How does a protein take hold of a surface that offers so few polar side chains? That was the problem posed by this site on FabZ, a 3-hydroxyacyl-[acyl-carrier-protein] dehydratase from Actinomycetes. Its strands were lined largely with glycine, alanine, valine and leucine, and the adjoining helices and loops added more hydrocarbon and an occasional charge. The binder was a nanobody of 119 residues, examined as a ranked series of variants, each compared with the best design up to that point, the baseline. All the structures were modeled, and every verdict on binding was a prediction drawn from them rather than a measurement.

The target sequence was: MTAYGIDRIKNTIPHRGEMLLVDRVTQVTPGESLTALKAVSGNEPCYTPLGQDAAAADYAYPTSLVIESWAQSAVLLSVWENPNPDVLAGKVELAGAINEVAFGVRVHPGDVLEHRVRLVKSVDETAILAGETYAAGREVLRISSFVVALRDVSELLPAPDRALSKV

The starting nanobody was: EVQLVESGGGLVKPGGSLRLSCAASGFTIDNKANFWFRQAPGKEREFVSAIGFLDVIYYADSVKGRFTISRDNAKNSLYLQMNSLRAEDTAVYYCVTVLYEDDEFKVYWGQGTLVTVSS

Computed backbone of the complex, before any changes:
Amino acid sequence: MTAYGIDRIKNTIPHRGEMLLVDRVTQVTPGESLTALKAVSGNEPCYTPLGQDAAAADYAYPTSLVIESWAQSAVLLSVWENPNPDVLAGKVELAGAINEVAFGVRVHPGDVLEHRVRLVKSVDETAILAGETYAAGREVLRISSFVVALRDVSELLPAPDRALSKV
Amino acid sequence: EVQLVESGGGLVKPGGSLRLSCAASGFTIDNKANFWFRQAPGKEREFVSAIGFLDVIYYADSVKGRFTISRDNAKNSLYLQMNSLRAEDTAVYYCVTVLYEDDEFKVYWGQGTLVTVSS
């Protein structure tokens, strides 16, 4: 079994603490595809506001967090061979677009999200990715395209064409 | 349509604190790459801090531990809390955002707000 744990994930992407939503990479073909897991716990921070009278349905894992967890898996694939684990390295993750999102079954504590990500196109340091998320073999999420770029912060400095491009 | 308006600059003594605000309009600030840059007199613009997609945060070494970037999606605003200010922090501070439009990333700058750290 060729799996990568949290130590490799932390050495690949800079997400930390409550914002790190990927636990394991179970398959990766660099430049092509990646499968990652996120275990959903009853202790997730999103459940903290729920009171003692909350019903089982109130514990559905927010779809926004499913998307975020999938997106982190997409970033993992895009930087797998050129890791960006340290914010001091000066590269910033720019998310361009997320398109054709479809939601499937609901997710609850005790479920394990299985994110499947495919690289559709890569030009320079811009990647277009697609994929799905499953829980127990049932589709939770489908995304037709996600655009991400890594840019050195120095690339954001003003240039003469900035004034011309917005008139 | 896209506008970034900084405020909160002013004169402060060394060791003091200021909080800069950047009100965004024409787009939603949530999950966008947002930055603070600064330009001291006679110097090039330099990176200060960023908050990017999924709230990943970046700081320049010169401000780490003293400055805190944050955003409030409900107010569509970006903030920079500056503590333990030094004379070398004197600069015009700019709010910057990057949007993906027409299949390319476009960079928008605010007009800037002046921070002066002086006895």

Residues were numbered sequentially along each chain, without an antibody numbering scheme.

## Variant 1: Y100S

We begin in the binder's CDR3, where Tyr100 lay against Gly96 and Val147 on the target's strands. The Y100S variant showed poorer predicted binding, so the starting design remained the baseline. The serine variant could not be placed reliably, which left no new contacts to inspect. A target glycine leaves room for a flat ring to approach the backbone, and serine was probably too small to cover that patch.

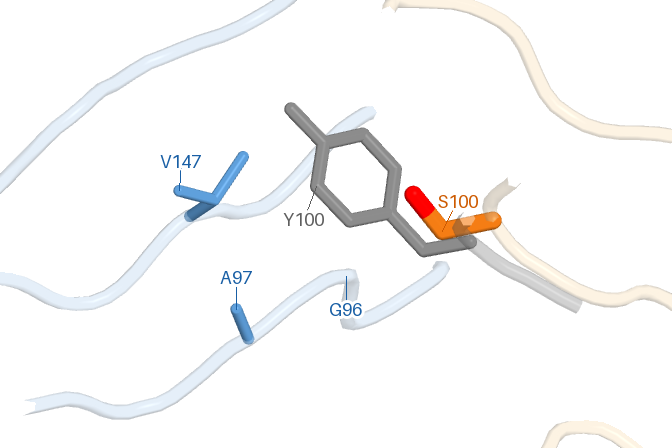
Y100S is shown with target Gly96, Ala97 and Val147, the old side chain in gray, the new one in orange and the target residues in blue. In every panel, a dashed line is a polar contact in that particular model; the description keeps to bonds found in a majority of the models.

## Variant 2: F35R

In CDR1, the binder's Phe35 touched target Val92 and Leu156. Once F35R was in place, the binder was predicted to bind more loosely, and the mutation was dropped. Here too the pose was uncertain. A plausible reason was that two hydrocarbon side chains could offer arginine nothing in return for pulling its charge out of water.

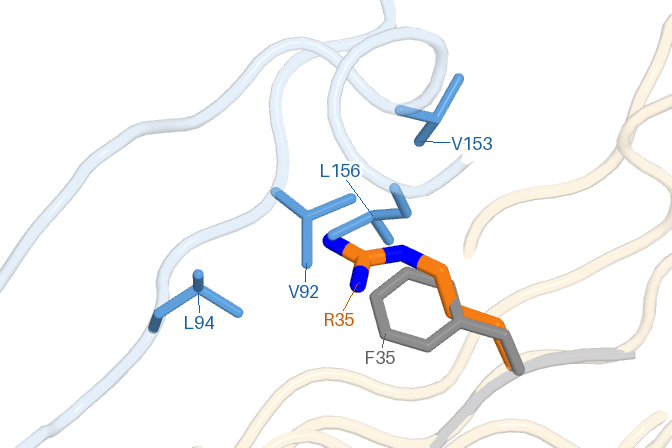
F35R is laid onto the earlier design's pose, beside target Val92, Leu94, Val153 and Leu156.

## Variant 3: F105I

Back in CDR3, Phe105 stretched across target Leu94, Ala95, Gly96 and Ala149. The computed grip of the F105I variant loosened, and phenylalanine stayed. No dependable pose emerged, but isoleucine is also hydrophobic, so the loss suggested that the reach and flatness of the ring mattered as well.

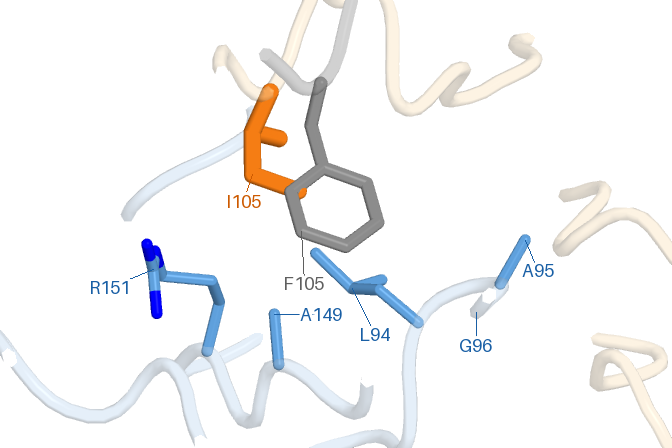
F105I is shown with target Leu94, Ala95, Gly96, Ala149 and Arg151.

## Variant 4: K106S

The next binder residue, Lys106, only grazed target Lys166. The modeled complex suggested that K106S left binding about the same, and the baseline did not change. Serine brushed target Val167, while binder Tyr108 picked up a contact with target Leu164. Position 106 seemed to sit at the rim, where neither side chain contributed much.

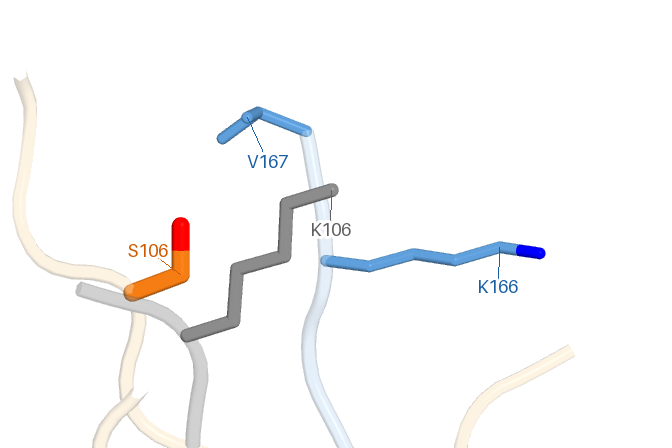
K106S is shown near target Lys166 and Val167.

## Variant 5: A33Q

Ala33 in CDR1 made only glancing contact with target Leu94. With A33Q, the modeled binder appeared to bind more tightly, and this variant became the baseline.

Glutamine formed hydrogen bonds to the backbone of target Glu93 and Ala95. Even a strand with mostly nonpolar side chains has polar backbone groups, and reaching them probably helped. The pose also shifted: binder Phe53, Leu54 and Val56 gained target Ile98, Ser64 and Glu68, respectively, while binder Phe35, Phe37 and Phe47 lost target Leu156, Leu157 and Val153. The benefit may therefore have involved more than hydrogen bonding.

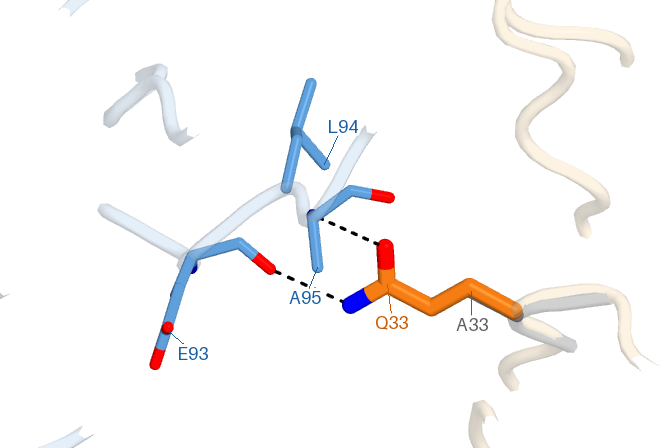
A33Q is shown with target Glu93, Leu94 and Ala95, the old binder laid onto the new pose.

## Variant 6: L54V

On the A33Q baseline, Leu54 in CDR2 rested against the target's helical residues Ser64 and Ile67. The L54V variant showed essentially unchanged predicted binding and was not carried forward. Valine kept the same partners, although binder Phe37 lost target Val153. In this pose, leucine's extra length apparently added little.

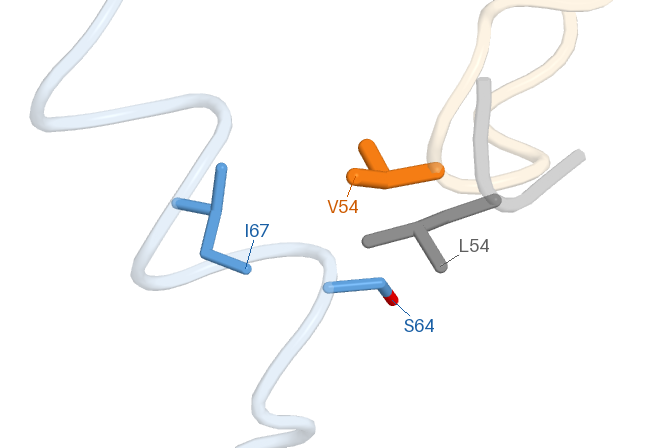
L54V is shown with target Ser64 and Ile67.

## Variant 7: G52L

Nearby in CDR2, Gly52 had no consistent contact with the target. Once G52L was introduced, the binder was predicted to bind far more tightly, making A33Q/G52L the baseline.

Leucine settled against target Val92, plausibly filling space that glycine had left empty, and the pose moved again. Binder Gln33 gained packing against target Ala95 but gave up its hydrogen bond to Glu93. Binder Phe35 and Phe37 recovered target Leu156 and Leu157, while binder Leu54 and Val56 let go of target Ser64 and Glu68. The large gain likely reflected both the new hydrophobic contact and this reseating.

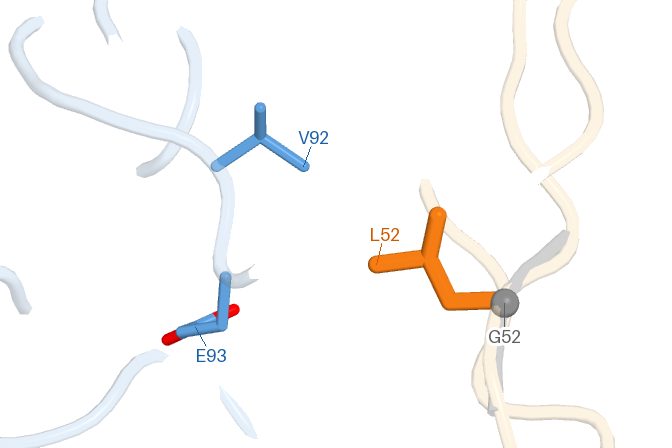
G52L is shown with target Val92 and Glu93, the old binder laid onto the new pose.

## Variant 8: L54V

With Leu52 present, the binder's Leu54 touched target Ile67 and Glu68, and L54V was tried in this setting. The variant's predicted grip tightened, and A33Q/G52L/L54V became the baseline.

Valine contacted target Ser64 and Glu68, while binder Phe35 lost target Val92. Those contacts alone did not explain the gain, though the shorter side chain may have suited the shifted pose. Notice that the same mutation had made no clear difference before G52L, so its value depended on its neighbors.

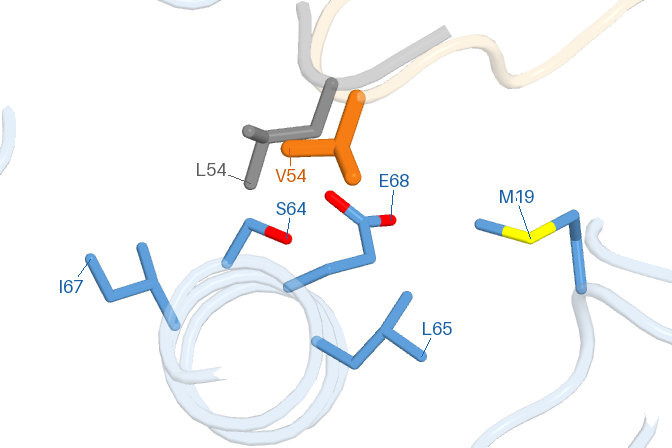
L54V is shown with target Met19, Ser64, Leu65, Ile67 and Glu68.

## Variant 9: L52D

L52D put a carboxylate where the binder's Leu52 had met target Val92. The modeled complex suggested that this greatly loosened binding relative to the baseline, so leucine was retained.

Aspartate sat close to the negative charge of target Glu68. Contacts elsewhere were reshuffled: binder Gln33 regained its hydrogen bond to target Glu93, for example, while binder Phe53 lost target Ile67. Repulsion between like charges, added to the loss of leucine's packing, was the likely cause.

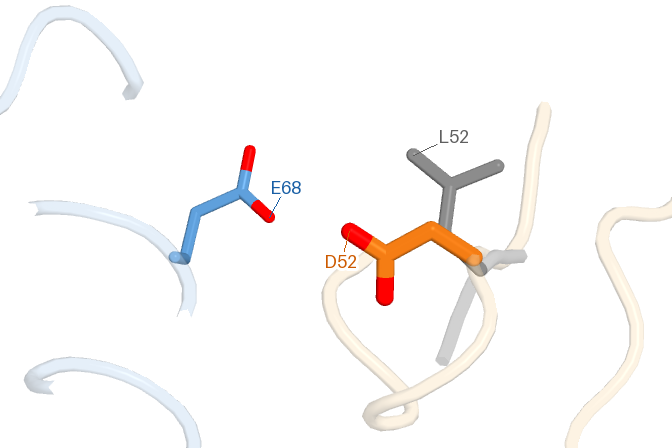
L52D is shown with target Glu68, the old binder laid onto the new pose.

## Variant 10: F53Y

Phe53 in CDR2 nestled among target Ile67, Ala95 and Ile98, and F53Y added just a hydroxyl to its ring. With that mutation, the modeled binder appeared to bind much less tightly, and the baseline stood.

Tyrosine kept Ala95 and Ile98 but lost Ile67, while binder Phe35 regained target Val92. The hydroxyl may have been too bulky for this nonpolar recess, or costly to bury without a hydrogen-bonding partner.

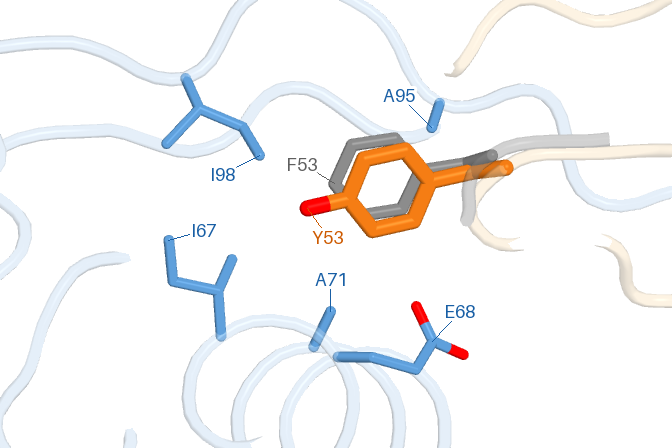
F53Y is shown with target Ile67, Glu68, Ala71, Ala95 and Ile98.

## Variant 11: F105Q

By now the binder's Phe105 covered target Leu94, Ala95, Gly96, Val147 and Ala149. The F105Q variant showed far poorer predicted binding and was set aside. Its placement was too uncertain to interpret, but a flexible polar amide seemed a poor substitute for a ring on this hydrophobic face. Together with F105I, it pointed to a preference for a broad aromatic surface.

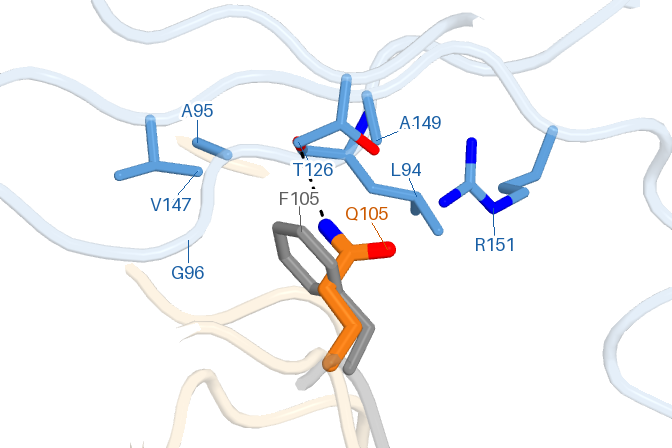
F105Q is shown with target residues including Leu94, Ala95, Gly96, Val147 and Ala149.

## Variant 12: Y58I

Tyr58 in CDR2 bridged Pro14 in a target loop and Val87 in a target helix. Once Y58I was made, the binder was expected to bind far more loosely, so tyrosine stayed.

Isoleucine touched target Val87 and Leu88 but no longer reached Pro14, and binder Val98 lost target Leu156. Aromatic rings stack well against proline, and a shorter, branched side chain probably could not replace that contact.

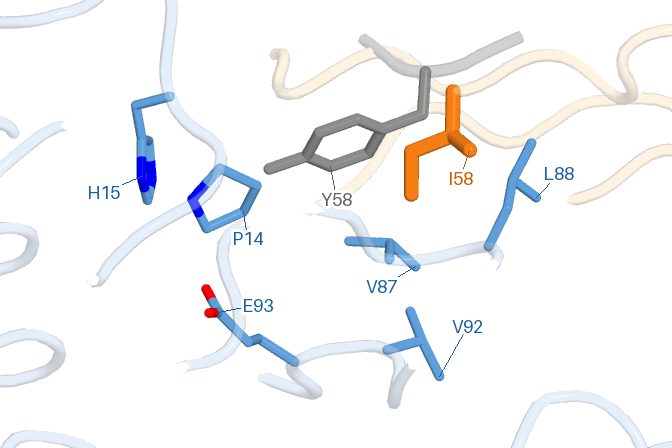
Y58I is shown with target residues including Pro14, His15, Val87 and Leu88.

## Variant 13: F35N

In the baseline, the binder's Phe35 lay against target Leu94 and Leu156. The computed grip of the F35N variant loosened sharply, and the mutation was not kept.

Asparagine found no lasting contact, and the pose shifted. CDR2 picked up some contacts, but binder Gln33 lost its packing against target Leu94 and Ala95, and binder Phe37 lost target Val153. The ring may have helped to seat its neighbors as well as covering the leucines.

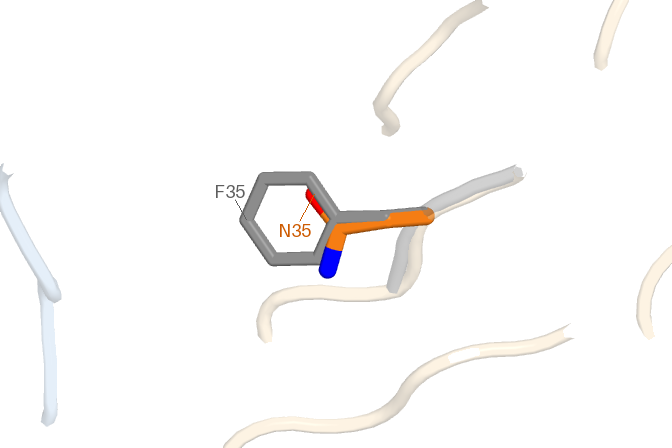
F35N is shown with the old binder laid onto the new pose and no target residue near enough to draw.

## Variant 14: F35L

F35L replaced the same ring, against target Leu94 and Leu156, with a smaller hydrocarbon. The modeled complex suggested that it loosened binding, and the baseline was unchanged.

Leucine only skimmed Leu156, although binder Tyr58 and Tyr94 gained target Glu93 and Pro158, respectively. The penalty was milder than with asparagine. Taken with the arginine result, this suggested that position 35 needed both nonpolar character and the size of a ring.

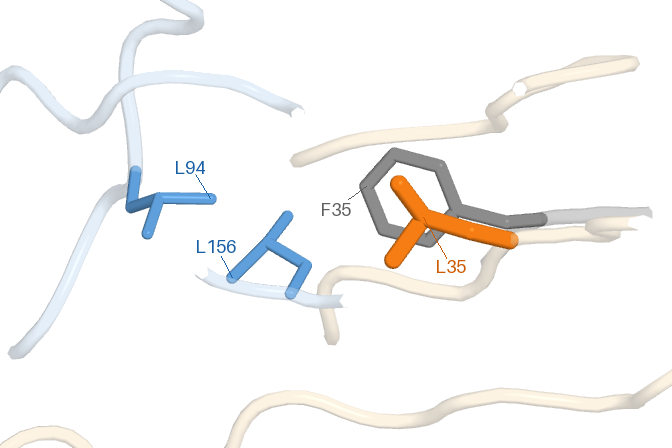
F35L is shown with target Leu94 and Leu156.

## Variant 15: F53M

F53M substituted a flexible, nonpolar chain for the binder ring that touched target Ile67, Ala95 and Ile98. With it, the modeled binder appeared to bind less tightly, and phenylalanine remained.

Like tyrosine, methionine kept Ala95 and Ile98 and lost Ile67, yet it cost less. Contacts alone did not explain that difference, but methionine may have been easier to accommodate than a rigid ring with a polar tip.

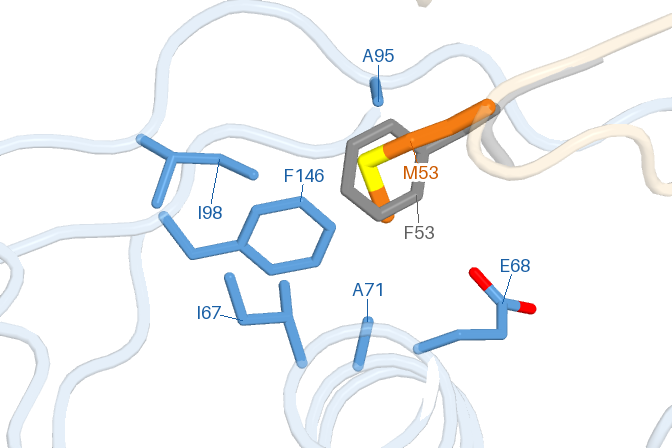
F53M is shown with target residues including Ile67, Ala95, Ile98 and Phe146.

## What the predictions favored

The best design overall was A33Q/G52L/L54V. It was predicted to bind far better than the start, and confidence in its modeled interface was moderate.

Its sequence was: EVQLVESGGGLVKPGGSLRLSCAASGFTIDNKQNFWFRQAPGKEREFVSAILFVDVIYYADSVKGRFTISRDNAKNSLYLQMNSLRAEDTAVYYCVTVLYEDDEFKVYWGQGTLVTVSS

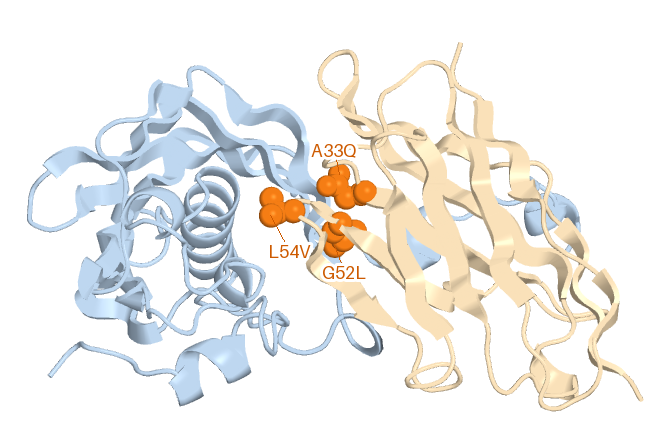
The whole final complex is shown with the target in pale blue, the binder in pale orange and the side chains of A33Q/G52L/L54V as orange spheres.

So what did this target want? The predictions favored broad, closely fitted hydrophobic coverage, carried by the binder's aromatic rings. Tyr100 and Phe105 lay over the target's strands around Gly96, Phe35 met target Leu94 and Leu156, Phe53 fitted against target Ile67 and Ile98, and Tyr58 reached target Pro14. The binder's framework residues Phe37, Phe47 and Trp109 covered the target stretch from Val153 to Pro158, though no mutation tested them.

Around those rings, the predictions favored a glutamine at binder position 33 to hydrogen-bond to the strand backbone, a leucine at 52 against target Val92 and, with that leucine present, a compact valine at 54. Position 106 tolerated serine. They argued against trading the tested rings for smaller or polar side chains, adding a hydroxyl at binder position 53, placing a positive charge at 35, or putting a negative one at 52, close to the target's Glu68.